# Antibody Fv variants against bacterial V-type ATP synthase subunit F

Target, bacterial V-type ATP synthase subunit F: MPKIAIIADKQTCLPFSGIGIDAVICQTSGETGRVLRKLSEEGYEVIFVSESLAANCLEVIEEISEQKTSLTITIVPDFSREFSRVAEQRLRNLIKKAVGMELPE

Starting Fv, with heavy (H:) and light (L:) chains each numbered sequentially: VH: QVQLVQSGAEVKKPGSSVKVSCKASGGRFKYYRISWVRQAPGQGLEYLGYILPNEVWTNYNEKFKGRVTITADKSTSTAYMELSSLRSEDTAVYYCAREVYDGPSGVLSIDVWGQGTMVTVSS VL: DVVMTQSPLSLPVTLGQPASISCRSSQSLVNSNGNNALNWFQQRPGQSPRRLIYKASTRSSGVPDRFSGSGSGTDFTLKISRVEAEDVGVYYCMQSLQFPRTFGQGTKLEIK

This is the structural model for those sequences.
Amino acid sequence: MPKIAIIADKQTCLPFSGIGIDAVICQTSGETGRVLRKLSEEGYEVIFVSESLAANCLEVIEEISEQKTSLTITIVPDFSREFSRVAEQRLRNLIKKAVGMELPE
Amino acid sequence: QVQLVQSGAEVKKPGSSVKVSCKASGGRFKYYRISWVRQAPGQGLEYLGYILPNEVWTNYNEKFKGRVTITADKSTSTAYMELSSLRSEDTAVYYCAREVYDGPSGVLSIDVWGQGTMVTVSS
Amino acid sequence: DVVMTQSPLSLPVTLGQPASISCRSSQSLVNSNGNNALNWFQQRPGQSPRRLIYKASTRSSGVPDRFSGSGSGTDFTLKISRVEAEDVGVYYCMQSLQFPRTFGQGTKLEIK
């Protein structure tokens, strides 16, 4: 069973509550790097990071990816007013492809 | 120092397709958006869509009704825009551009433009 | 789509004098973080656009301080405090809050 986390703002994390993905809410860009380092030691196979939060910690993402070949860090779009229910389904499909399994509804 | 270098000018007939390439240098290609904007001669700017290469996430301006396709090849750091069913009004310079977040503000912006590719559609 | 309206569309200016360009959006450009998703680009003759201002008022690196942006919500202004010969070109505002991104019609700045 893959262990999966998503690091994003509250609005982006809401659709993933209660479906077996660890939703880690970050509001400030400054904390994302530290959260990534902590989670990288907790046995995750995939960590999704919202695009806006990742922008300030690309060095950390690259460092962890180089050191932890069993962990995949994947950048995803933020949920915003430009995203719809279709965008949520596309994100679910992307997560399914990345881990090779169906997500619970 | 990201640079975007586009393929050369093209002359096309109506009804055909064109595929423009955009090679990124300077690293981190899979982490930022490549968007496409066109400019008809003597006219303003029109946004076509974007790709986020790592997840192959795309979004297209509805005005083109499925005529535009944006792809990326992460191994060569190259994005592509294909426009099909060409019409004379598609004659324009086509730009690729990098879109990035300013992380603290959550604002997207275009900070780097390619040199442009002239596409001429003539009968 | 968000409609962006620029004025004037043609702006003849005497060298050394100020210039001001207005941009109005059909809806607020304030994002969920309280920031304005409004951009200004300069396109010199025969060149690609380059970014002057983002977040309505933040000057891009390498842009002279004679360029400034202001405004919030739906009304925005680009100012050039002293126009120089190299400022000739077309200026565009662009909203980046909603998809698709949309541009103003452009303002052609000329030296008279």
């Amino acid at each position: 069973m893959p262990k999966i986390a998503i690091i994003a703002d509250k609005q982006t994390c809401l659709p993933f509550s209660g479906i077996g993905i660890d939703a880690v809410i970050c509001q400030t860009s400054g904390e994302t790097g530290r959260v990534l380092r902590k989670l990288s030691e907790e046995g995750y196979e995939v960590i999704f990071v919202s695009e806006s939060l990742a922008a300030n910690c690309l060095e950390v993402i690259e460092e962890i990816s180089e050191q932890k070949t069993s962990l995949t860090i994947t950048i995803v779009p933020d949920f915003s007013r430009e995203f719809s229910r279709v965008a949520e389904q596309r994100l679910r499909n992307l997560i399914k492809k990345a881990v090779g399994m169906e997500l619970p509804e | 120092q990201v640079q975007l270098v586009q393929s050369g000018a093209e002359v096309k007939k109506p009804g055909s397709s064109v595929k423009v390439s955009c090679k990124a240098s300077g690293g981190r290609f899979k982490y930022y958006r490549i968007s496409w904007v066109r400019q008809a001669p003597g006219q303003g700017l029109e946004y076509l869509g974007y790709i986020l290469p790592n997840e192959v996430w795309t979004n297209y301006n509805e005005k083109f009704k499925g005529r535009v396709t944006i792809t990326a090849d992460k191994s060569t750091s190259t994005a592509y825009m294909e426009l099909s069913s060409l019409r004379s009004e598609d004659t324009a310079v086509y730009y690729c551009a990098r879109e990035v977040y300013d992380g603290p503000s959550g604002v997207l912006s275009i900070d780097v433009w390619g040199q442009g590719t002239m596409v001429t559609v003539s009968s | 789509d968000v409609v962006m309206t620029q004025s004037p569309l043609s702006l003849p200016v005497t060298l050394g004098q100020p210039a001001s360009i207005s941009c109005r959006s059909s809806q607020s450009l304030v994002n969920s973080n309280g920031n304005n998703a409004l951009n200004w680009f300069q396109q010199r003759p025969g060149q690609s656009p380059r970014r002057l201002i983002y977040k309505a008022s933040t000057r891009s690196s390498g842009v002279p301080d004679r360029f400034s942006g202001s405004g919030s919500g739906t009304d925005f202004t680009l100012k050039i405090s002293r126009v120089e010969a190299e400022d000739v070109g077309v200026y565009y505002c662009m909203q980046s809050l909603q998809f698709p991104r949309t541009f103003g019609q452009g303002t052609k700045l000329e030296i008279k």

The structures and binding effects described here, however plausible, were computed and not measured.

## Variant 1

With H:Arg28Glu and H:Tyr31Gln introduced, the prediction was much weaker binding than for the starting design, which remained the parent. In CDR-H1, H:Arg28 had formed a salt bridge with target Glu62, while H:Tyr31 lay against target Leu58, Ile61, Glu62 and Ile75. The variant could not be placed reliably. Charge repulsion and loss of the ring were both plausible causes.

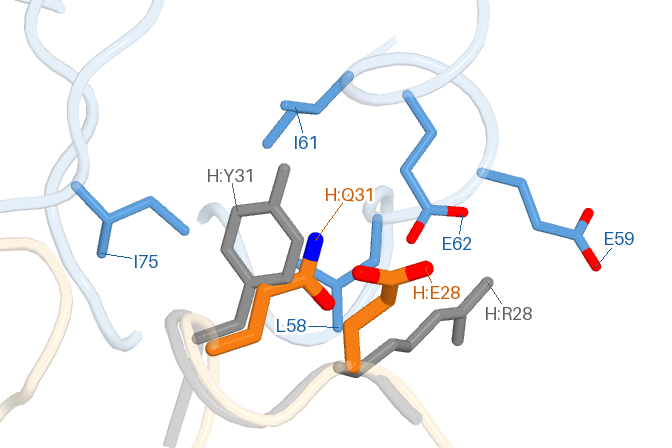
H:Arg28Glu and H:Tyr31Gln on the parent's pose (old side chains gray, new orange), with target Leu58, Glu59, Ile61, Glu62 and Ile75 (blue). Only one of the repeated predictions is pictured each time, with dashes for its possible hydrogen bonds; some don't hold up in repeat predictions, and the text doesn't count them.

## Variant 2

H:Arg33Phe with H:Trp57Ser greatly weakened predicted binding. H:Arg33 had paired with target Glu51, and H:Trp57 in CDR-H2 had covered target Pro77, Ala87, Arg90 and Leu91. No convincing complex emerged, and the cost could not be divided between the missing charge and the missing indole.

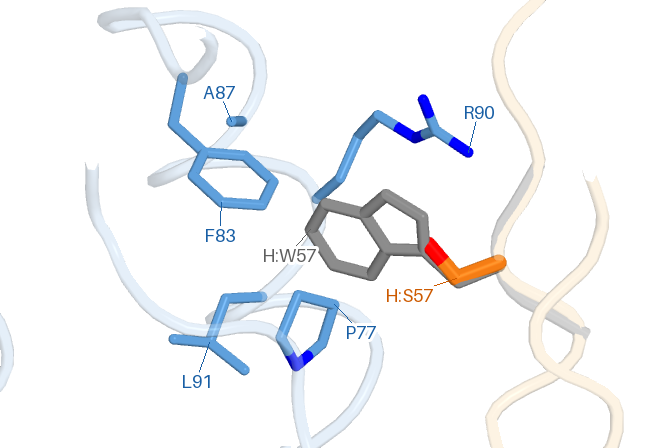
H:Trp57Ser on the parent's pose, with target Pro77, Ala87, Arg90 and Leu91.

## Variant 3

Adding H:Arg33Tyr and H:Pro104Leu was expected to make binding far weaker, and again the binding mode was uncertain. H:Pro104 in CDR-H3 had only grazed target Asn56, so the lost charge opposite target Glu51 was the likelier cause, although removing a proline can also reshape a loop.

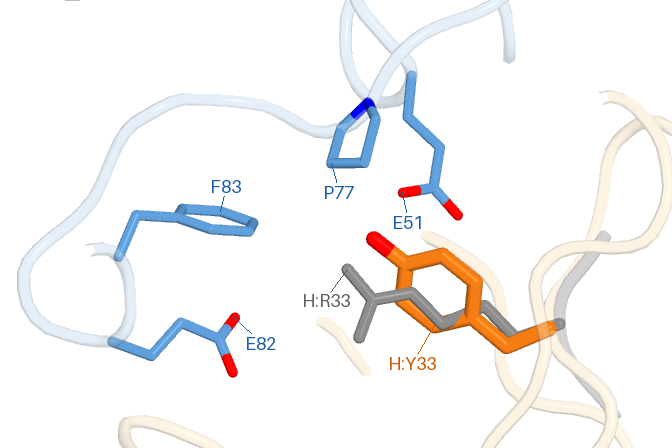
H:Arg33Tyr on the parent's pose, with target Glu51, Pro77, Glu82 and Phe83.

## Variant 4

H:Leu52Asn with H:Glu55Asp merited a look because it impaired predicted binding. H:Leu52 had rested on target Glu51 and Pro77, and H:Glu55 on target Thr74 and Leu94. The Fv now docked differently, with H:Asn52 against target Asn56 and H:Asp55 hydrogen-bonded to target Ser29. These short polar side chains presumably could not sustain the original packing.

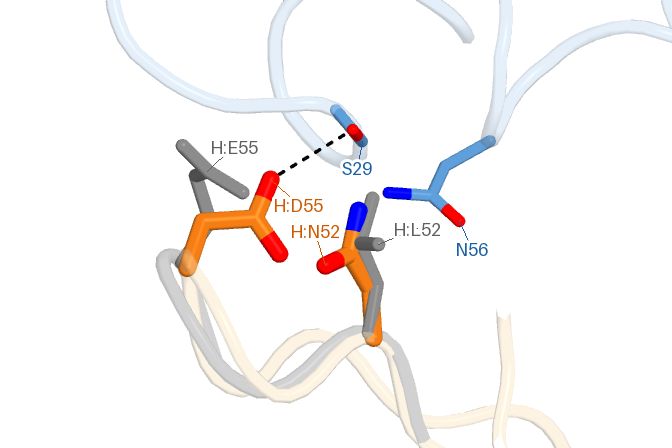
H:Leu52Asn and H:Glu55Asp near target Ser29 and Asn56, with the parent laid onto the new pose.

## Variant 5

The modelled affinity with H:Leu52Tyr roughly equalled the parent's. The tyrosine kept target Glu51 and exchanged Pro77 for Ile75, while H:Tyr31 lost target Ile61 and H:Glu55 lost target Leu94. There seemed to be room for a ring but no net benefit, and leucine stayed.

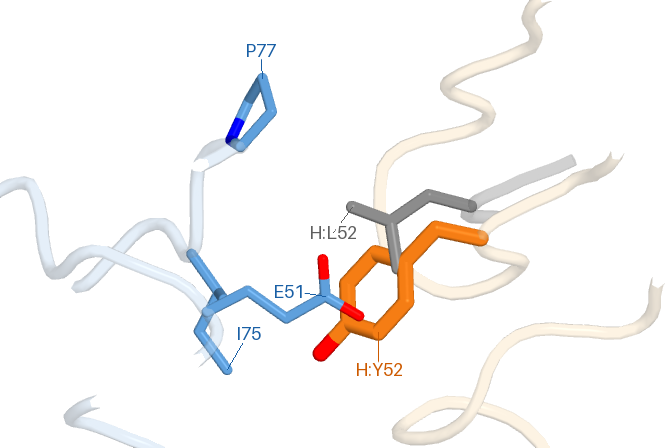
H:Leu52Tyr with target Glu51, Ile75 and Pro77.

## Variant 6

When H:Leu52Phe and H:Leu108Asn were introduced, the computed verdict was severe impairment, with no dependable placement of the Fv. The old contacts did not explain this: H:52 had accepted tyrosine, and H:Leu108 had merely brushed target Glu82. That leucine may have supported CDR-H3, but its replacement was not tested alone.

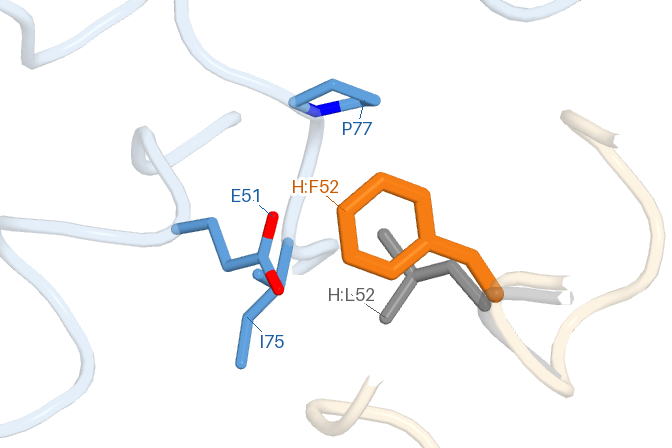
H:Leu52Phe on the parent's pose, with target Glu51, Ile75 and Pro77.

## Variant 7

H:Glu55Ser greatly strengthened predicted binding, and this variant became the parent. The glutamate had leaned on target Thr74 and Leu94 without a charged partner. Serine instead hydrogen-bonded to the backbone of target Ile75, and neighbouring H:Asn54 gained both packing against that residue and a bond to its backbone. The smaller side chain probably let CDR-H2 settle against the target strand while avoiding partial burial of a carboxylate.

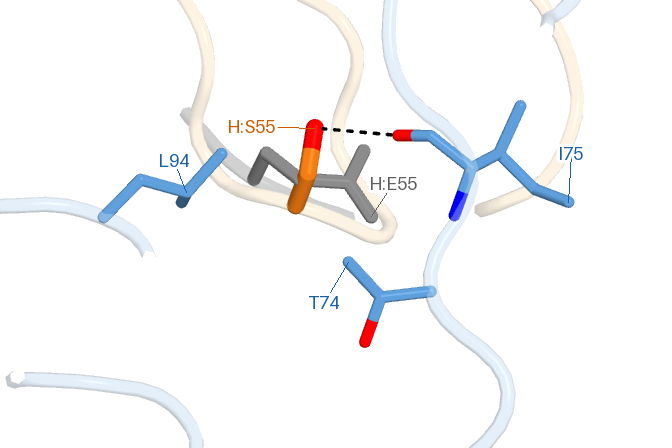
H:Glu55Ser with target Thr74, Ile75 and Leu94.

## Variant 8

Adding H:Tyr31Phe and H:Ser55Thr was predicted to weaken binding, and neither was kept. Phenylalanine preserved the tyrosine's contacts. Threonine, however, gave up the bond to the target Ile75 backbone and touched target Leu94, while H:Asn54 stopped packing against Ile75. This suggested that the extra methyl group disturbed the close approach to the strand.

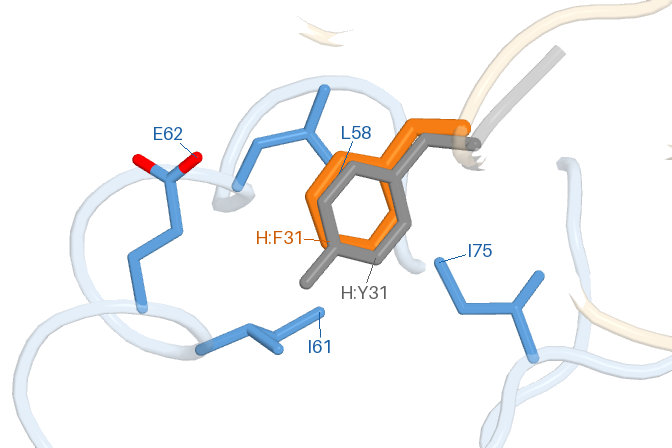
H:Tyr31Phe with target Leu58, Ile61, Glu62 and Ile75.

## Variant 9

H:Arg28Leu with H:Arg33Tyr was notable for sharply impairing predicted binding. H:Leu28 still touched target Glu62, whose salt bridge passed to H:Lys30. H:Tyr33 offered a hydrogen bond to target Glu51 where arginine had bridged both Glu51 and Glu82, and H:Leu52 came away from target Glu51 and Pro77. A neutral hydroxyl was probably a poor substitute for a cation among these acids.

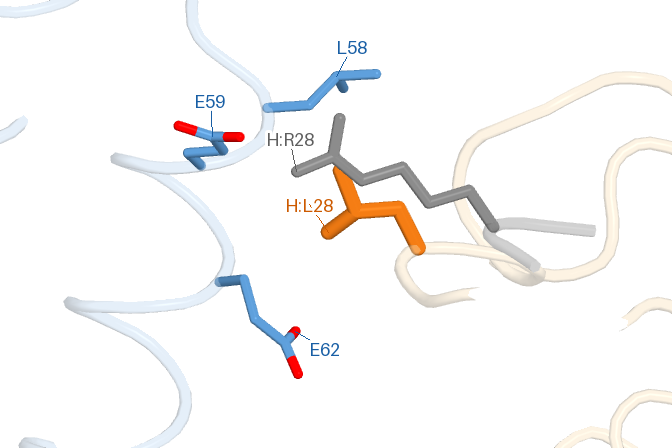
H:Arg28Leu with target Leu58, Glu59 and Glu62.

## Variant 10

The computed affinity with H:Tyr31His and L:Leu97Asn trailed the parent's. Histidine hydrogen-bonded to target Glu62 but lost target Ile61. In CDR-L3, L:Asn97 gave up the leucine's faint contact with target Glu82, whose salt bridges to H:Arg33 and L:Arg101 also disappeared. Either poorer hydrophobic cover or the disturbance around Glu82 could have been responsible.

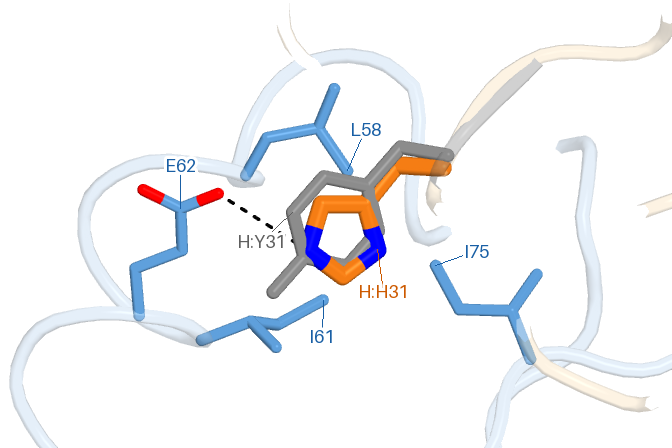
H:Tyr31His with target Leu58, Ile61, Glu62 and Ile75.

## Variant 11

With H:Pro104Asp and L:Arg101Asp introduced, the prediction was improved binding, and both were carried forward. H:Asp104 turned a glancing contact with target Asn56 into a hydrogen bond. The charge reversal at L:101 switched its salt bridge from target Glu82 to the adjacent Arg81, and H:Tyr50 came to lie against Glu82, although H:Tyr101 lost a bond to target Asp78. An acid may have suited this mixed-charge target loop better, but neither replacement was isolated.

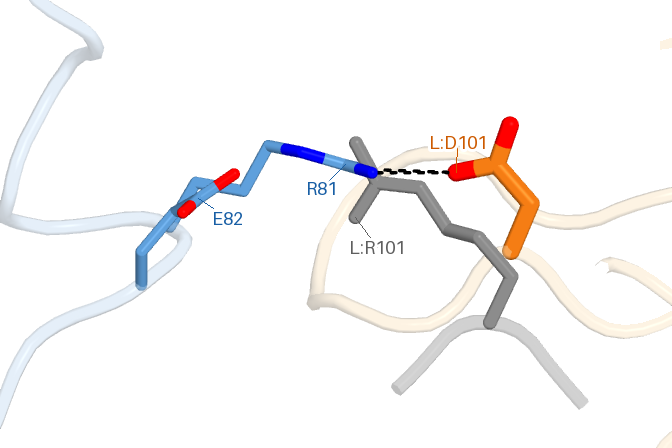
L:Arg101Asp with target Arg81 and Glu82.

## Variant 12

H:Asp102Glu with L:Ser96Gln strengthened predicted binding, giving a new parent. Their own contacts changed little: H:Glu102 just reached target Asn56, where aspartate had had no stable partner, and L:96 kept its backbone bond to target Arg81. Nearby, the backbones of H:Tyr101 and H:Gly103 took over hydrogen bonding to target Asn56 from H:Asp104, and H:Tyr101 gained target Ala55. The benefit therefore seemed indirect, perhaps a better-seated CDR-H3, and came despite H:Arg28 losing a bridge to target Glu59.

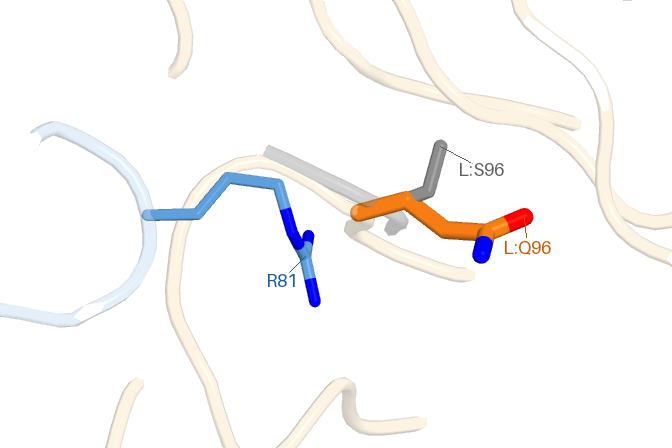
L:Ser96Gln with target Arg81.

## Variant 13

Adding H:Tyr50Leu and L:Leu97Arg was expected to loosen binding, so the parent stood. H:Tyr50 had packed against and hydrogen-bonded to target Glu82, whereas leucine made no lasting contact. L:Arg97, like its predecessor, only skimmed target Ser80 and Arg81. H:Arg33 regained target Glu82, but CDR-H2 lost contacts with target Ile73 and Val76. The missing phenol was the more obvious suspect, though a cation near Arg81 could also have hurt.

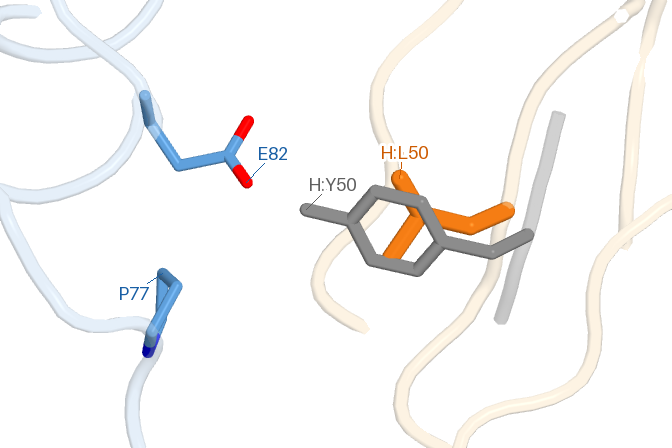
H:Tyr50Leu with target Pro77 and Glu82.

## Variant 14

H:Tyr31Lys was informative because it impaired predicted binding on its own. Lysine kept target Leu58 but lost Ile61, Glu62 and Ile75, forming no salt bridge despite the nearby acid. Hydrogen bonds from H:Asn54 to target Ile73 and from H:Tyr101 to target Asn56 also went. This patch apparently needed a broad ring more than a complementary charge.

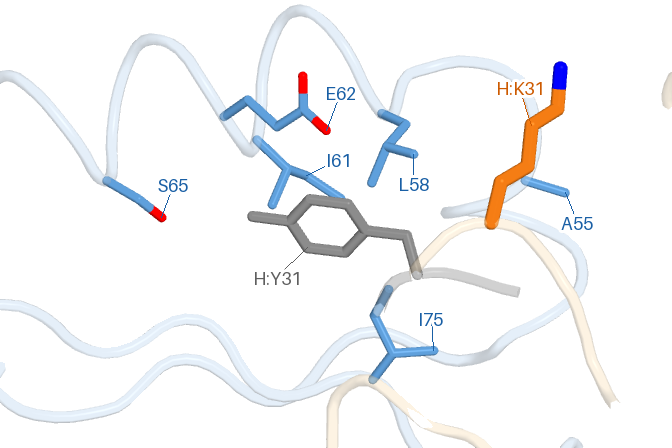
H:Tyr31Lys with target Leu58, Ile61, Glu62 and Ile75.

## Variant 15

The predicted affinity with H:Arg28Met about matched that of the parent, which was retained. Methionine lost the bridge to target Glu62 but lay against target Leu58 and Glu59, while H:Tyr31 gained a hydrogen bond to Glu62. The salt bridge thus appeared dispensable when other contacts compensated.

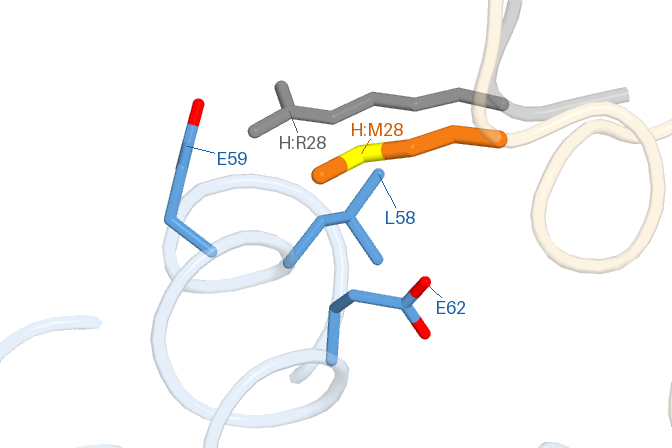
H:Arg28Met with target Leu58, Glu59 and Glu62.

## Variant 16

When H:Tyr31Phe was introduced alone, the computed verdict was essentially no change, and tyrosine stayed. The ring still covered target Leu58, Ile61, Glu62 and Ile75, although H:Tyr101 lost its backbone bond to target Asn56. The hydroxyl seemed to contribute little, which pointed to H:Ser55Thr as the liability in variant 8, albeit in a different parent.

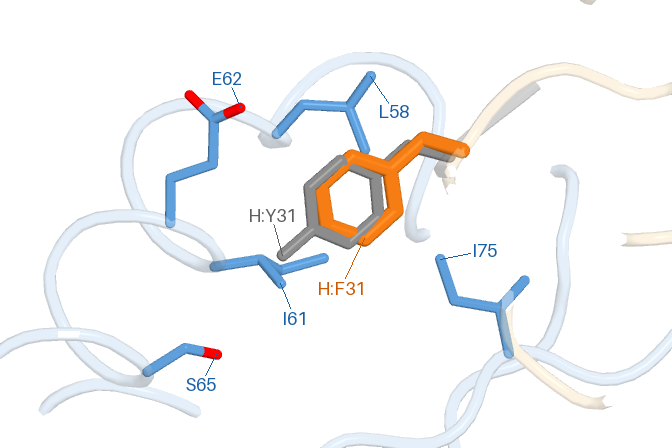
H:Tyr31Phe with target Leu58, Ile61, Glu62, Ser65 and Ile75.

## What the predictions favored

Variant 12 ranked best, with predicted binding far stronger than at the start. It carried H:Glu55Ser, H:Asp102Glu, H:Pro104Asp, L:Ser96Gln and L:Arg101Asp.

Its sequence: VH: QVQLVQSGAEVKKPGSSVKVSCKASGGRFKYYRISWVRQAPGQGLEYLGYILPNSVWTNYNEKFKGRVTITADKSTSTAYMELSSLRSEDTAVYYCAREVYEGDSGVLSIDVWGQGTMVTVSS VL: DVVMTQSPLSLPVTLGQPASISCRSSQSLVNSNGNNALNWFQQRPGQSPRRLIYKASTRSSGVPDRFSGSGSGTDFTLKISRVEAEDVGVYYCMQQLQFPDTFGQGTKLEIK

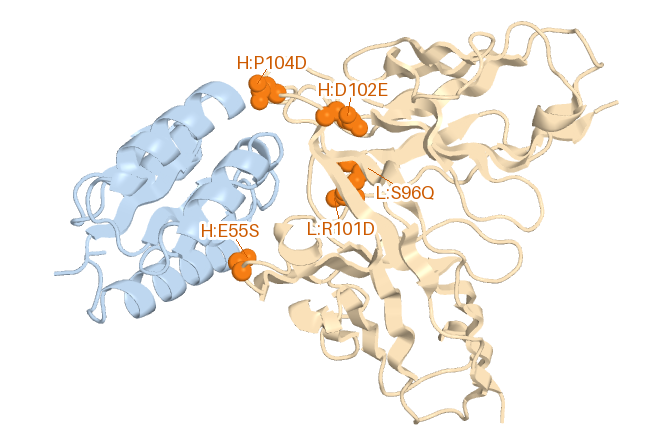
The final complex, with the target pale blue, the Fv pale orange and side chains differing from the start as orange spheres.

The clearest predicted preferences were serine at H:55, bonding alongside H:Asn54 to the backbone of the target strand at Ile75, and tyrosine or phenylalanine at H:31, covering target Leu58, Ile61 and Ile75. H:28 accepted arginine or methionine, and H:52 leucine or tyrosine.

On the less direct evidence of paired replacements, the predictions favored arginine at H:33 opposite target Glu51, tryptophan at H:57 across target Pro77 and the helix bearing Leu91, tyrosine at H:50 for target Glu82, and aspartate at L:101 for target Arg81. In the best CDR-H3, the backbone engaged target Asn56 while H:Asp104 bonded to target Ser29.

The models argued against lysine at H:31 and glutamate at H:55 and, more tentatively, against other polar residues at H:31, threonine or aspartate at H:55, an acid at H:28, an aromatic at H:33 and asparagine at H:108.